Biochemist: The target is profilin from Dinophyceae, with this sequence: MAEEANWDNTLEEWLITEGFCCAAGLAQGADGMFYAAAPAAEEAGWGIIFKDDHEEDIMQDDDSTKKVTINEPSALKQVAETGSAPASGLWLGGHKYRVVQKDMAFESGEHTFAWILGAMPKKGVHIVRTPNGQIIAALYDEEKSQTSGNCKRVVLAFAEYLAGMGY

The starting minibinder is: MTEEEKEKVRRTLKSLSKEDLREIAEDVEKGLEYFQIVATFVFVAEKNGVSMPENLSQEYSKEANEIITEMIIEFIKENLQ

Structural biologist: Every structure and every effect on binding we discuss comes from computation, not from experiment.

Biochemist: The first trial changes the binder's Ala39→Met and Ser61→Gln. True or false: this variant binds less tightly than the starting design.

Structural biologist: False; predicted binding is roughly equal. In helix 3, Ala39 rests against the target's Ala119 and Met120, and the longer methionine also reaches Arg98 and Val100. In helix 4, Gln61 packs against target Val100, which serine only grazes. The extra contact brings no clear gain, so the starting sequence remains our working design.

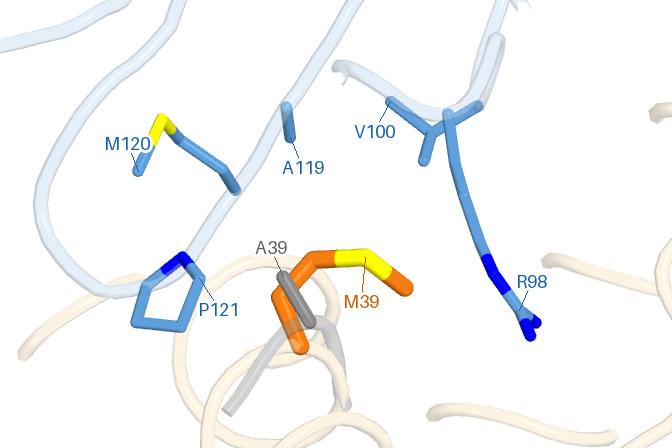
Ala39→Met near target Arg98, Val100, Ala119 and Met120, with the old side chain gray, the new one orange and target residues blue. The close-ups each come from a single predicted structure, whose polar contacts are dashed; a bond that most other predictions lack is treated as absent in the text.

Biochemist: Do Ala39→Leu and Pro53→Met render the binder less effective?

Structural biologist: Yes, far less, by prediction. No reliable complex emerges. Branched leucine may fit poorly against the target's Ala119 and Met120, or the binder loop near target Arg98 may need proline's stiffness. This trial can't separate the two.

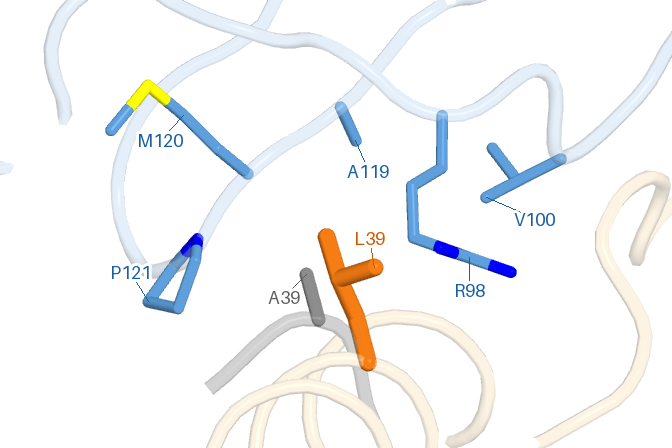
Ala39→Leu beside target Arg98, Val100, Ala119 and Met120.

Biochemist: What is your best estimate for Thr40→Val: does it strengthen, weaken or preserve binding?

Structural biologist: It weakens it greatly, by this estimate. Thr40, in helix 3, only brushes the target's Pro121 and Lys122, yet the variant can't be placed with confidence. Valine is similar in shape, so the missing hydroxyl may matter, though the contacts don't show how.

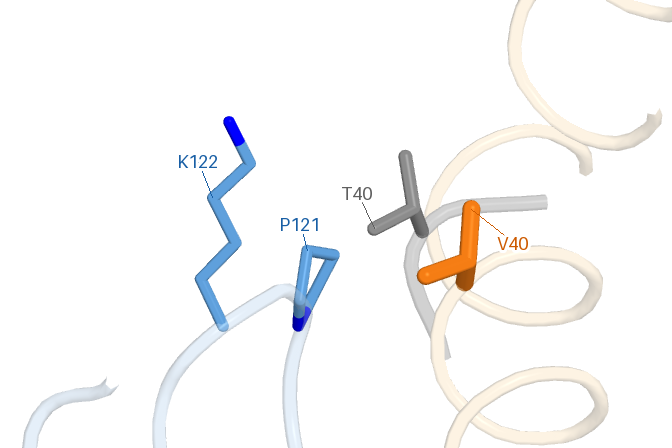
Thr40→Val beside target Pro121 and Lys122.

Biochemist: State whether Gln36→Trp with Glu46→Tyr is favourable or unfavourable.

Structural biologist: Strongly unfavourable in the model, with no dependable binding arrangement. Both lie in helix 3. Gln36 hydrogen-bonds to the target's Tyr140 and the backbone of Met120 and Lys123, while Glu46 leans on target Met59. Tryptophan could hardly reproduce that network, but either change could be responsible.

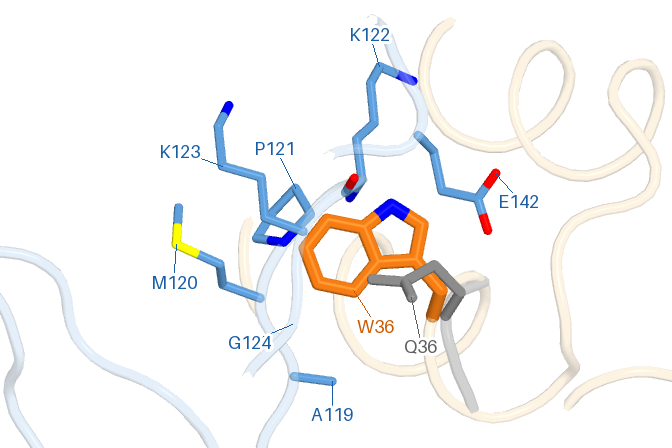
Gln36→Trp near target Met120, Lys122 and Lys123, with the variant laid onto the earlier design's pose.

Biochemist: Now Ser61→Gln alone. True or false: it binds less tightly than the working design.

Structural biologist: False; computed binding is about the same. Glutamine again reaches target Val100, and the binder's Ser51 adds a hydrogen bond to target Asp63. Neither appears to count for much here, so we keep serine at 61.

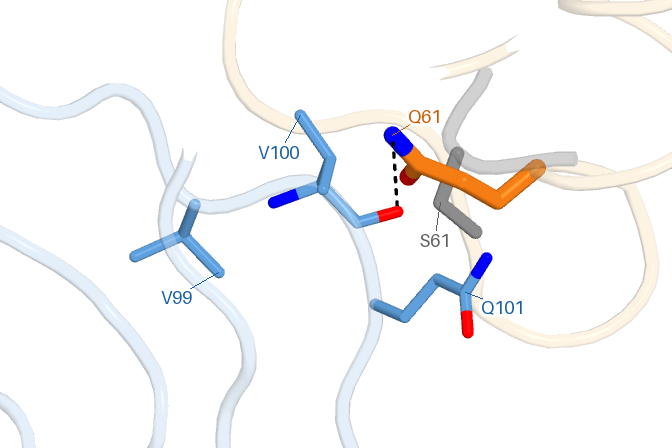
Ser61→Gln beside target Val99, Val100 and Gln101.

Biochemist: Does Phe43→Tyr make the binder less effective?

Structural biologist: No; it is predicted to be about equally effective. Either ring packs from helix 3 onto the target's Pro121, a common pairing of aromatic and proline rings. The added hydroxyl finds no partner on the target, and phenylalanine stays.

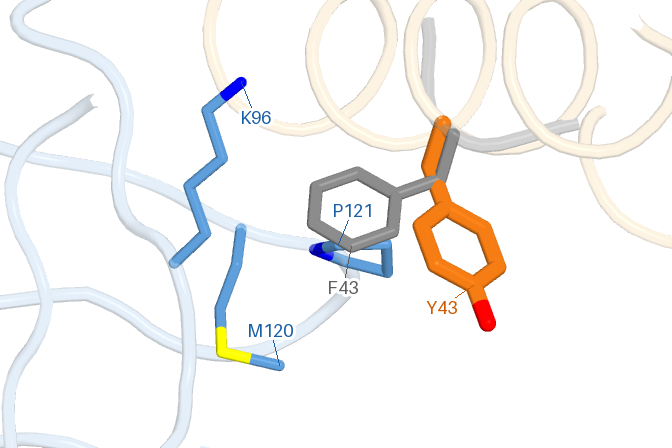
Phe43→Tyr near target Met120 and Pro121.

Biochemist: Would you estimate that Gln36→Tyr with Ser51→Ala strengthens, weakens or preserves binding?

Structural biologist: Strengthens, by this estimate, and both enter the working design. Tyr36 gives up glutamine's hydrogen bonds, packs against the target's Leu117, Ala119 and Ser148, and hydrogen-bonds to Ser148. A ring with a polar tip plausibly suits that mixed surface. In the loop, Ala51 keeps the Met59 contact and backbone hydrogen bond to Asp63, and adds target Asp61. The binder also trades its Asp27 salt bridge to Lys122 for one from Lys30 to Glu142. Neither change can take the credit alone.

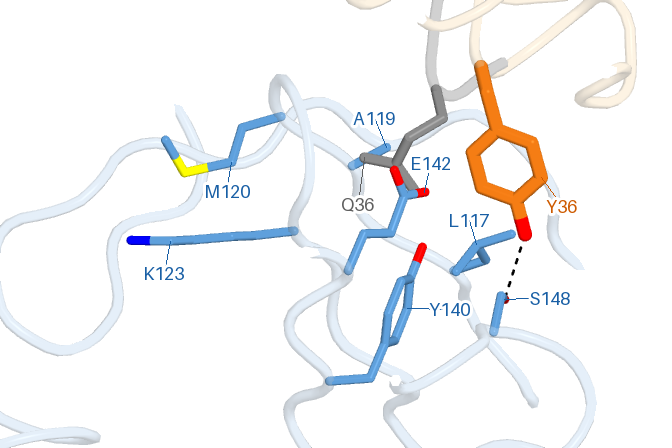
Gln36→Tyr among target Leu117, Ala119, Tyr140 and Ser148.

Biochemist: On that design, is Ala39→Met favourable or unfavourable?

Structural biologist: Very unfavourable, as modelled. Methionine contacts the target's Arg98, Val100, Ala119 and Met120, where alanine hardly touches anything. But the binder loses the Lys30 salt bridge and Phe35's contact with target Gln101, while Tyr36 picks up target Lys122 and Tyr140. Filling this space may unsettle neighbouring contacts, so Ala39 stays.

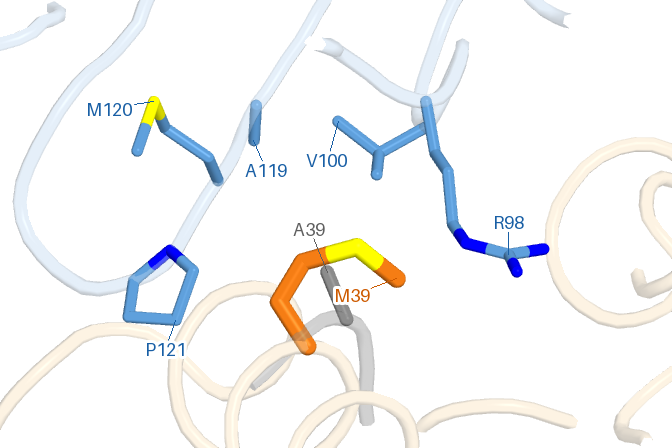
Ala39→Met facing target Arg98, Val100, Ala119 and Met120.

Biochemist: Next is Ser61→Gln on the current working design. True or false: it binds less tightly.

Structural biologist: False; it is predicted to bind more tightly, and we carry it forward. Serine has no stable contact here, whereas glutamine packs on target Val100 and hydrogen-bonds to its backbone. The binder's Tyr34 and Glu54 also gain hydrogen bonds, to target Gln101 and Arg98. These bonds are absent when the same change is neutral, which may explain the difference.

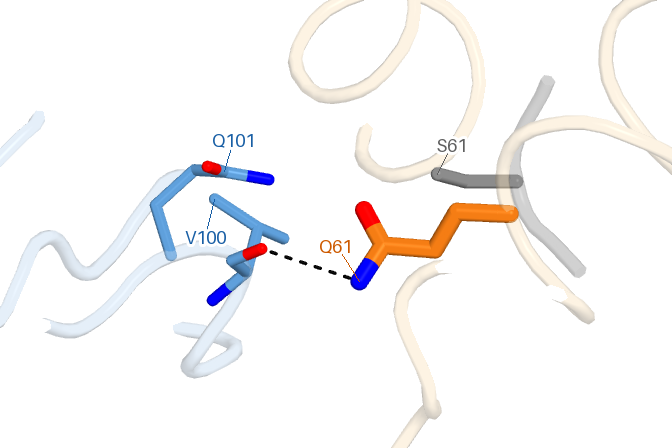
Ser61→Gln beside target Val100 and Gln101.

Biochemist: Do Gly49→Phe and Gln61→Ser leave the binder less effective?

Structural biologist: Yes, much less, in the prediction, and no credible complex forms. Serine can't reach the target's Val100 as glutamine does, but it merely restores the previous working design, which does dock. That points to Phe49. Gly49 sits in a loop skimming target Met59 and Asp63, where a ring may crowd the site or hinder the turn.

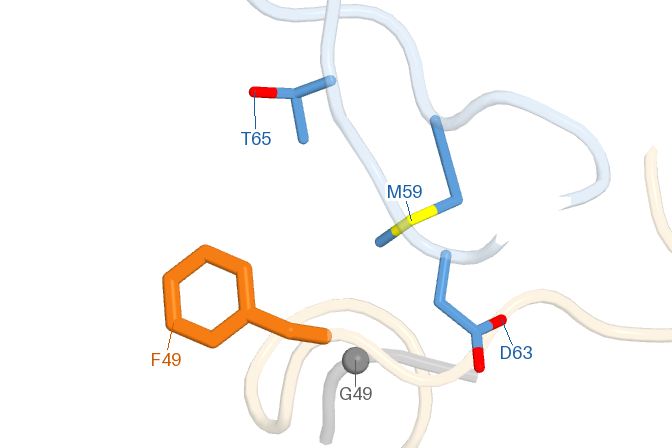
Gly49→Phe near target Met59, Asp63 and Thr65.

Biochemist: Could you estimate whether Gly49→Phe with Ala51→Val strengthens, weakens or preserves binding?

Structural biologist: It weakens it sharply, by this estimate, again leaving the binder's placement uncertain. Ala51 nestles against the target's Met59, Asp61 and Asp63, so valine might be too bulky. Phe49 could account for the whole loss, though, so we learn little about valine.

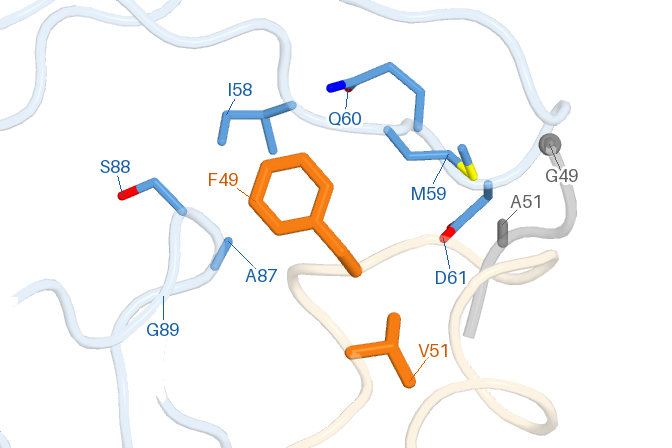
Ala51→Val and Gly49→Phe near target Met59, Gln60 and Asp61, with the variant laid onto the earlier design's pose.

Biochemist: State whether Thr40→Val is favourable or unfavourable in the present working design.

Structural biologist: The prediction is heavily unfavourable. Valine keeps threonine's contact with target Pro121, and the binder's Asp27 regains its salt bridge to Lys122. However, Tyr36, a helical turn away, loses its hold on target Leu117 and Ser148. With large losses in both settings, threonine may help position this helix.

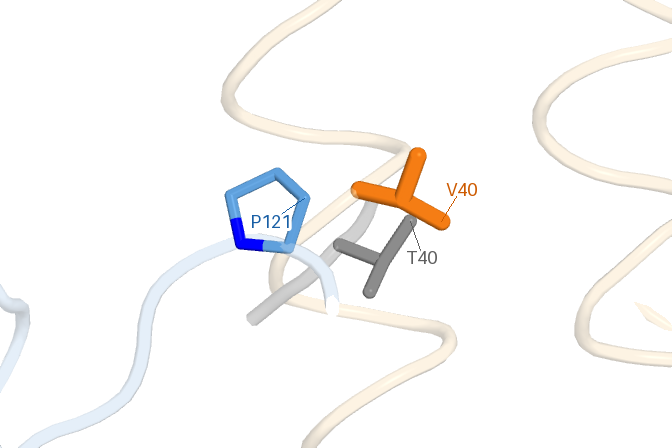
Thr40→Val against target Pro121.

Biochemist: True or false: the variant with Phe43→Trp and Gln58→Met binds less tightly than the working design.

Structural biologist: True, it is expected to bind less tightly. Tryptophan still sits on target Pro121 without gaining a partner, and residue 58, in helix 4, only skims target Gln101 either way. The contacts don't explain the decline or show which change causes it.

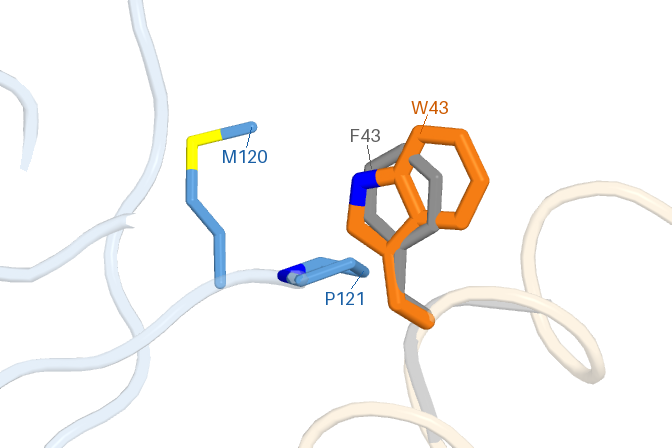
Phe43→Trp near target Met120 and Pro121.

Biochemist: Do Lys30→Tyr and Asn55→Leu make the binder less effective?

Structural biologist: Yes, far less, as computed, and it docks differently. Lys30, in helix 2, forms a salt bridge with target Glu142, while the loop residue Asn55 touches target Ser84 and hydrogen-bonds to the backbone of Ala85. In the new arrangement, Tyr30 lies against the target's Arg98, Met120 and Pro121 and bonds to the Lys96 backbone, and Leu55 has no lasting contact. Losing either polar anchor might cause the shift.

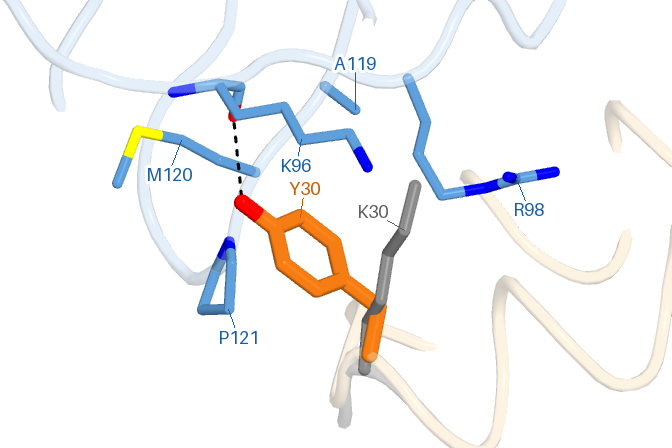
Lys30→Tyr near target Lys96, Arg98, Met120 and Pro121, with the old binder laid onto the new pose.

Biochemist: What is your estimate for Ala39→Met with Leu56→Pro: stronger, weaker or preserved binding?

Structural biologist: Stronger, by this estimate, and both are kept. Met39 extends alanine's contact with target Ala119 to Arg98, Val100 and Met120. Tyr36 moves toward target Lys122 and Lys123, losing Leu117 and its Ser148 hydrogen bond, and the Lys30 salt bridge goes. Pro56 makes only glancing contact with target Arg98 and Val99, but may stiffen its loop. Since Met39 makes the same contacts in neutral and losing trials, its value probably depends on its companions, perhaps Pro56 or Gln61.

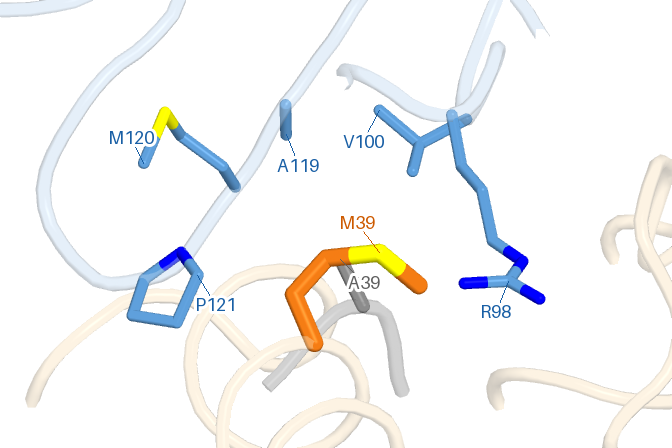
Ala39→Met amid target Arg98, Val100, Ala119 and Met120.

Biochemist: Which design is best overall?

Structural biologist: That one, carrying Gln36→Tyr, Ala39→Met, Ser51→Ala, Leu56→Pro and Ser61→Gln. It is predicted to bind far better than the start, with a confidently modelled interface. Its sequence is: MTEEEKEKVRRTLKSLSKEDLREIAEDVEKGLEYFYIVMTFVFVAEKNGVAMPENPSQEYQKEANEIITEMIIEFIKENLQ

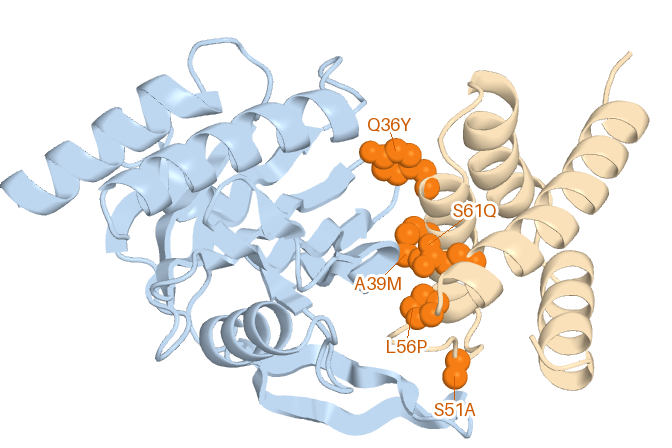
The whole final complex, with the target pale blue, the binder pale orange and side chains that differ from the start as orange spheres.

Biochemist: So what does this target want from a binder?

Structural biologist: The predictions favour a helix that lays nonpolar side chains across the target's strands: Phe35 on Val100, Leu117 and Ala119, Met39 between Arg98 and Met120, and Thr40 with phenylalanine or tyrosine at 43 on Pro121. Tyr36 supplies both a ring and a hydroxyl, which ends up bonding to target Tyr140 and Glu142.

Around that core they favour polar anchors. The binder's Gln61 and Asn55 reach the target backbone at Val100 and Ala85, and Glu26, Glu46 and Glu54 pair with target Lys122, Arg98 and Lys96. Small residues at 49 and 51 suit the loop beside target Met59 and Asp63.

They disfavour valine at 40 and phenylalanine at 49. Leucine at 39, tryptophan at 36 or 43, and replacing Asn55 are suspect, though each appears only in a paired change. Met39 is favoured only in the design that also has Pro56 and Gln61, so added contact alone is no guarantee of better predicted binding.